# Substitutions in a minibinder against an EthD domain protein

The target is an EthD domain-containing protein from Actinomycetota, possibly a single domain of it. Its binding site is mostly helical, with nonpolar side chains flanked by charged ones.

Target sequence: MVRAIVLYEQEPDAARYEQHVELCRKVPGGTFRHGKIFGAPMGEPPYRHYAEWEWPDMDAFKAAARSEEFMATGKDAMEMGGKLSVMFADVA

The starting minibinder, 87 residues long: SEEVIIERKNGTKENGELVRALLKFKGKTLRVYLKVENGKLVLEVILRDGDKEETDRYVLPLDPEMTDEQLFRLARFTILWARAVYQ

Folding the sequences together gives this model.
């Protein structure tokens, strides 16, 4: 199972982020999920918003990652701005 | 054991090479070029694996409203993307 993980250091603007989410849901072959990070066990959480795609395997991820839909999400994230981190994980 | 070199070039949203990267991993070499040609963003990826070499070319629309900083951020994202896709 492969996940693309996005962590935001600040809450994105709600109206602008809703537009971004519409693009993210178009990415083929996977499931997109997002939500507010509501806390940490000690202190303030270092991130404020979480997003992910989940694909069943590496081939599905690579096919999706080469799509115009996925590239559009990357472009839109850079246009939207703010501090975010992107990671790709192979999940057992 | 992994090597990553990223170089910002002198290109602009109007013309030229924006970013060049070299990634070495698992005995493979990945060269990534992001440039502007004829008003479009062109991403070229060259994978060398032993004696085999493959070149992929992706043409993306260029938003004229993007700043140079946004273009550089997009270039960094494409390098992360290429590393993940071509591993």
């Amino acid at each position: 199972m492969v996940r693309a993980i996005v962590l935001y250091e600040q809450e994105p603007d709600a109206a602008r982020y809703e537009q971004h989410v519409e693009l993210c849901r178009k990415v083929p072959g996977g499931t997109f999920r997002h939500g507010k990070i509501f806390g940490a066990p000690m202190g303030e959480p270092p991130y404020r918003h979480y997003a992910e795609w989940e694909w069943p395997d590496m081939d599905a991820f690579k096919a999706a990652a080469r799509s115009e839909e996925f590239m559009a999400t990357g472009k839109d994230a850079m246009e939207m701005g703010g501090k975010l981190s992107v990671m790709f994980a192979d999940v057992a | 054991s992994e090597e990553v070199i990223i170089e910002r070039k002198n290109g602009t949203k109007e013309n030229g090479e924006l970013v060049r990267a070299l990634l070495k991993f698992k005995g493979k070499t990945l060269r990534v070029y992001l440039k502007v040609e004829n008003g479009k963003l062109v991403l070229e990826v060259i994978l060398r694996d032993g004696d085999k070499e493959e070149t992929d070319r992706y043409v993306l629309p260029l938003d004229p409203e993007m700043t140079d900083e946004q273009l550089f951020r997009l270039a960094r994202f494409t390098i992360l993307w290429a590393r993940a896709v071509y591993q």

All structures and outcomes here are computed, not measured, and come from comparing predicted interfaces. Each step modifies the best design so far and is judged against it. Substitutions are always in the binder, and target residues are identified as such.

## Step 1: R73Q and L80M

In the binder's helix, R73 touches target M78 and hydrogen-bonds to the backbone of target G82, while L80 meets target V86 and F88. Predicted binding is reduced. The variant cannot be placed reliably, so its contacts are unknown, and the starting design stays.

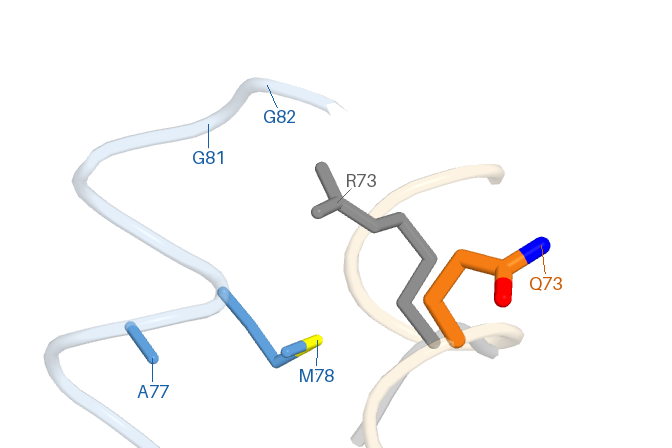
R73Q, with the old side chain in gray, the new one in orange, and target A77, M78, G81 and G82 in blue. In every panel, a dashed line is a polar contact in that particular model; the text follows the consensus of the predictions, so the two can differ.

## Step 2: Q70A and R73Y

Binder Q70 hydrogen-bonds to the backbone of target E79, a helical turn from where R73 meets target M78. The pair is predicted to diminish binding. No dependable binding geometry emerges. Both steps so far remove R73, hinting that it matters, though neither isolates it.

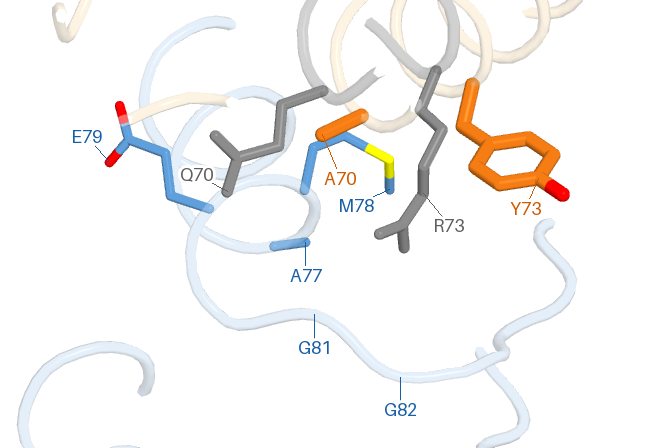
Q70A and R73Y near target M78, E79 and G82.

## Step 3: W81L

The binder's helical W81 lies against target A65, F70 and M71 and hydrogen-bonds to the A65 backbone. With leucine, the modelled interaction gets much stronger, and W81L is carried forward.

L81 nestles against target F70 and F88. Binder Y58 gains a hydrogen bond to the target's R66 backbone and L41 reaches target K75, although L80 loses target F88 and A84 loses target F61. The smaller side chain probably lets the binder settle more favorably.

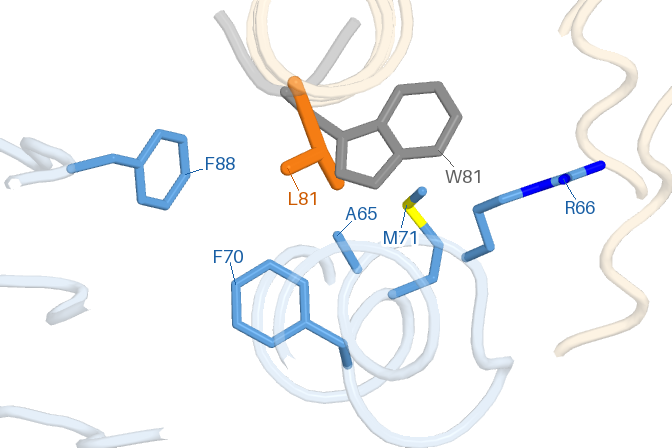
W81L among target A65, R66, F70, M71 and F88.

## Step 4: L74G and Y86R

Along the binder's helix, L74 rests on target K75 and M78, and Y86 hydrogen-bonds to target R66. Predicted binding is sharply reduced, and both substitutions are dropped. The binder's placement becomes uncertain. Glycine removes nonpolar surface and may loosen the helix, while arginine could repel target R66.

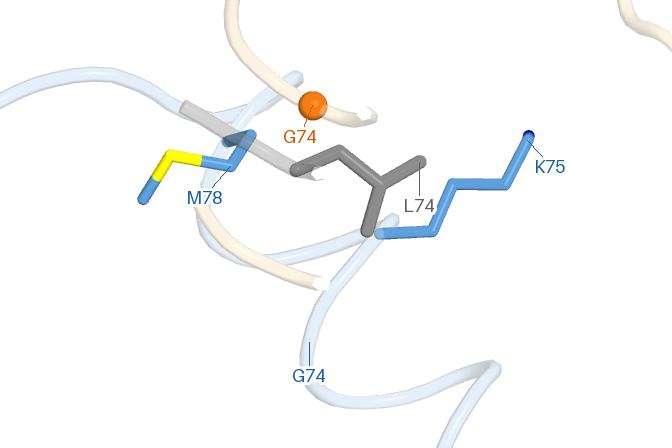
L74G opposite target G74, K75 and M78.

## Step 5: V59T and Q70K

V59, on the binder's fifth strand, makes a backbone hydrogen bond to target E68. Q70 bonds to the backbones of target M78 and E79. Together the substitutions are predicted to boost binding, and both are kept.

T59 only grazes target E68, which binder L60 now contacts. K70 lies against target E79 and bonds to its backbone. A positive charge may suit that glutamate, but either substitution could be responsible.

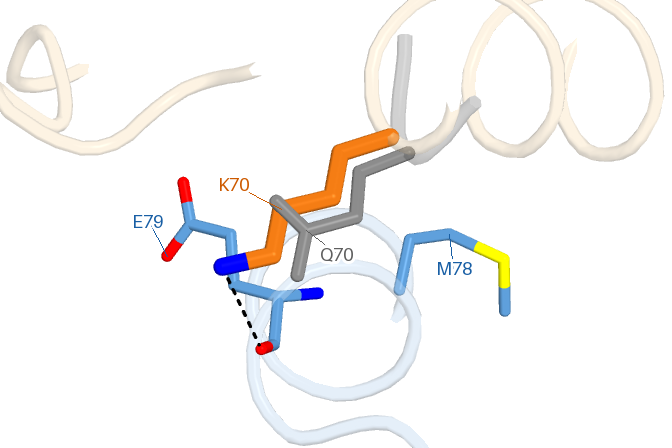
Q70K beside target M78 and E79.

## Step 6: K70Q

This reverts the lysine touching target E79 while retaining T59. Predicted binding is essentially unchanged, so K70 stays. Glutamine again bonds to the backbones of target M78 and E79, suggesting that the positive charge is dispensable.

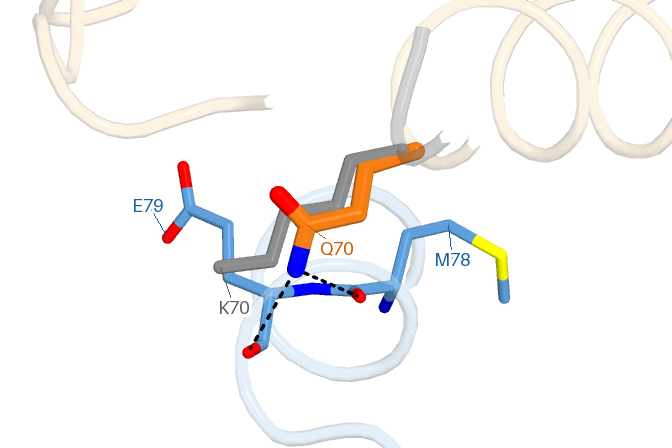
K70Q beside target M78 and E79.

## Step 7: L43I and D63N

L43, on the binder's fourth strand, touches target M71, and its loop residue D63 sits against the similarly negative target E79. Predicted binding is improved, and both substitutions join the best design so far.

I43 still touches target M71, while N63 hydrogen-bonds to target E79. Trading repulsion for a hydrogen bond is a plausible reason, although I43 may contribute.

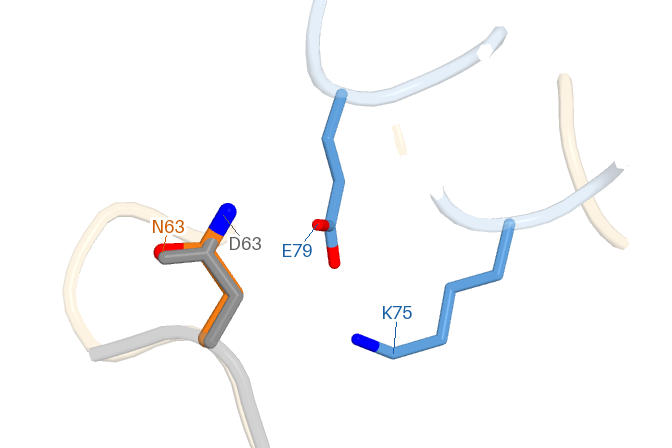
D63N near target K75 and E79.

## Step 8: T59N and L60I

Binder T59 skims target E68, whereas L60 spans target E68, M71, A72 and K75. The modelled interaction gets weaker, so neither is kept. N59 remains peripheral, and I60 reaches only target M71 and K75. Isoleucine branches nearer the backbone and may cover this patch less well.

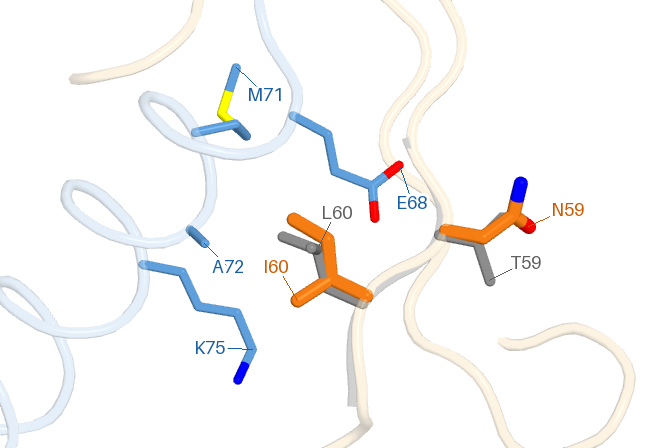
T59N and L60I facing target E68, M71, A72 and K75.

## Step 9: Y58R

On the binder's fifth strand, Y58 covers target R66, S67, E68 and M71 and hydrogen-bonds to the R66 backbone. Arginine is predicted to diminish binding, and tyrosine stays. R58 bonds to the target's A65 backbone instead and loses target S67, while L60 loses target E68. The flat ring probably fits better.

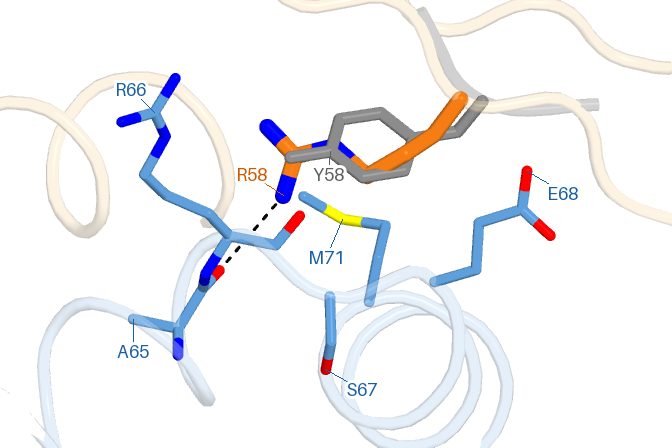
Y58R with target A65, R66, S67, E68 and M71.

## Step 10: E54I

Binder E54, on the same strand, forms a salt bridge with target R66. Predicted binding holds about steady, and E54 is retained. Isoleucine hardly reaches that arginine. The bridge may be expendable because binder D56 supplies another.

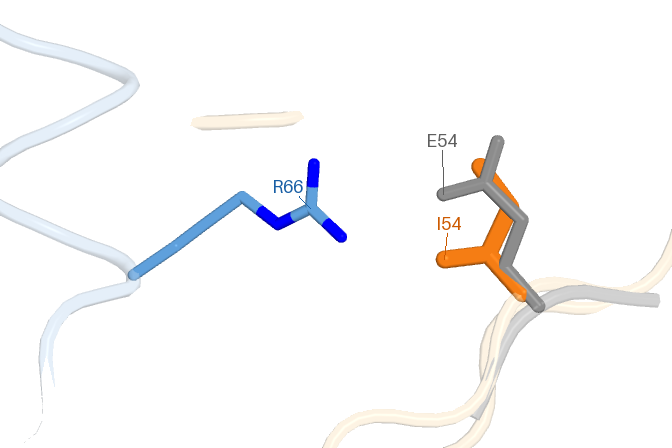
E54I near target R66.

## Step 11: Y86T

Near the binder's C-terminus, Y86 hydrogen-bonds to target R66. The modelled interaction is about as strong with threonine, which is not adopted. T86 makes no lasting target contact, while binder V85 gains target F61. The hydrogen bond appears optional, which points toward L74G as the likelier problem in step 4.

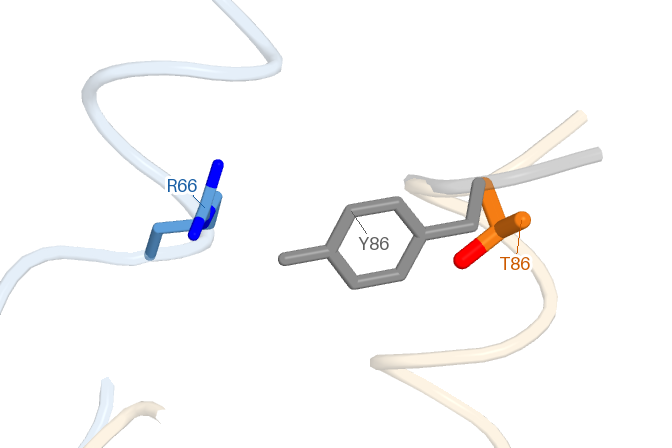
Y86T near target R66.

## Step 12: K70A and L81F

Binder K70 touches target E79, and L81 sits against target F70 and F88. Predicted binding is greatly reduced, and the pair is discarded.

A70 just brushes target M78. F81 keeps leucine's partners and adds target A65, but V85 loses target K62 and Y86 its bond to target R66. Like tryptophan, phenylalanine may be too bulky here, though shortening K70 could also cost.

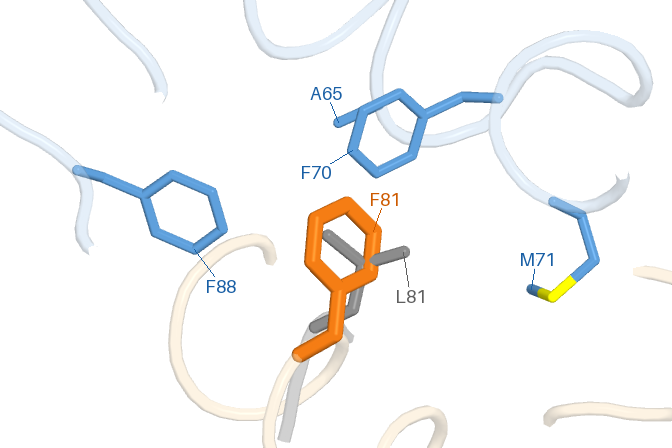
L81F among target A65, F70, M71 and F88.

## Step 13: D56S and T78F

Binder D56 forms a salt bridge with target R66, and the helical T78 touches target M71. The modelled interaction gets much weaker, so both original residues stay.

S56 loses the bridge. F78 still meets target M71, but I43 no longer does, and N63 loses its bond to target E79. Crowding by the ring, the missing charge, or both could explain this.

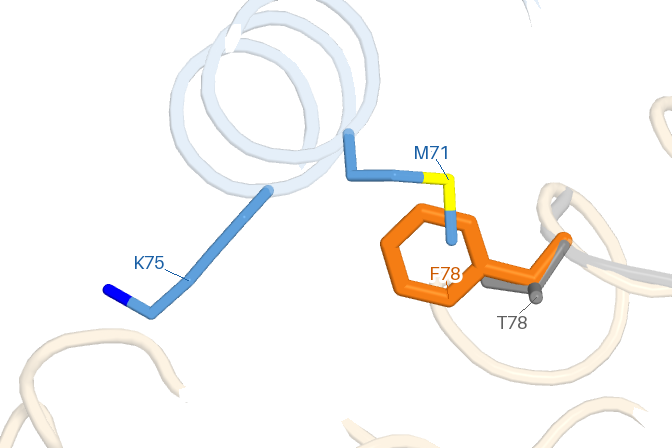
T78F beside target M71 and K75.

## Step 14: L41R and Y58F

The binder's strand residue L41 leans on target K75, and Y58 bonds to the target's R66 backbone. These substitutions are predicted to diminish binding severely and are dropped.

R41 finds no stable contact, perhaps repelled by the lysine. F58 preserves the ring's contacts but, lacking a hydroxyl, loses the hydrogen bond. Either loss may matter.

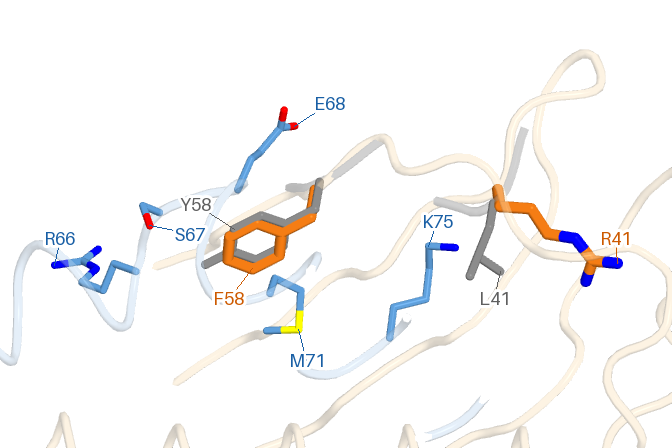
L41R and Y58F with target R66, S67, E68, M71 and K75.

## Step 15: N15S and T59V

The binder's loop residue N15 has no persistent target contact, and T59 only skims target E68. Predicted binding is little changed, so the best design so far stands. S15 and V59 are similarly uninvolved. Each substitution from step 5 has now been reversed without clear cost, leaving that gain unexplained.

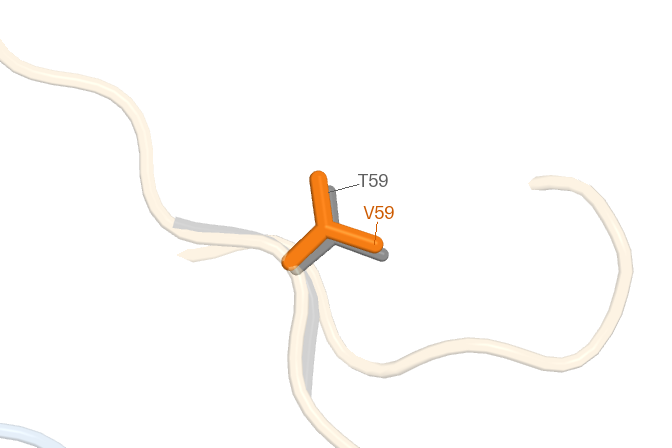
T59V, with no target residue close enough to draw.

## Step 16: P61Y and N63Y

In the loop before the binder's helix, the P61 backbone hydrogen-bonds to target K75, and N63 bonds to target E79. The modelled interaction weakens, and neither is retained. Y61 keeps the backbone bond, while Y63 touches target E79 without bonding. That loss, or losing proline's rigidity, may be the cause.

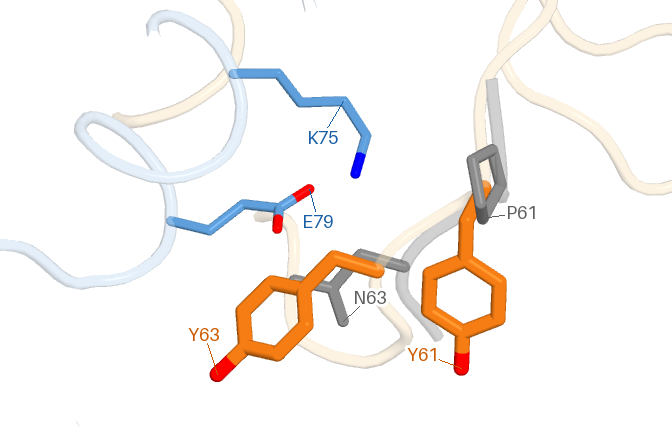
P61Y and N63Y near target K75 and E79.

## Step 17: N63R and F77Q

Binder N63 bonds to target E79, and the helical F77 covers target G74 and M78. Predicted binding is reduced, and the pair is set aside.

R63 touches target E79 but brings positive charge near target K75, and Q77 loses target G74. Repulsion and poorer nonpolar coverage are both plausible causes.

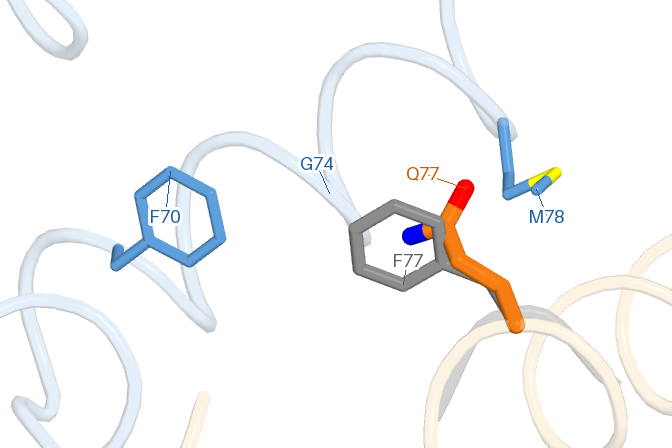
F77Q facing target F70, G74 and M78.

## The resulting design

The best design overall comes from step 7 and carries L43I, V59T, D63N, Q70K and W81L. Its interface is modelled with confidence, and predicted binding is greatly improved over the start.

Final sequence: SEEVIIERKNGTKENGELVRALLKFKGKTLRVYLKVENGKLVIEVILRDGDKEETDRYTLPLNPEMTDEKLFRLARFTILLARAVYQ

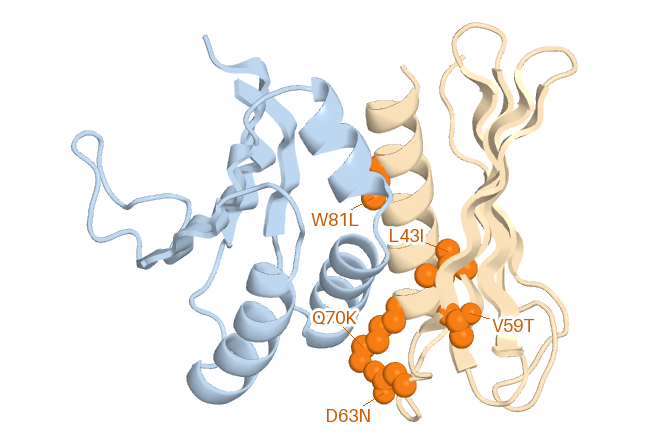
The final complex, with the target pale blue, the binder pale orange, and side chains that differ from the start as orange spheres.

## What this target wants from a binder

The predictions favor a closely fitted nonpolar center. The clearest preference is leucine over tryptophan at binder position 81, against target F70 and F88. Binder L41, I43, L60, L74 and F77 extend this surface across target M71, G74, K75 and M78, though their support comes from paired substitutions.

Around that center, the predictions favor tyrosine at binder position 58, offering a ring and a hydrogen bond, and neutral asparagine at 63, near the oppositely charged target K75 and E79. Binder D56 and R73 seem worth preserving, while positions 54, 59 and 86 tolerate some change, and 70 accepts lysine or glutamine.

The modelled results argue against large aromatics at binder positions 78 and 81, glycine at 74, and arginine at 41, 58 or 63.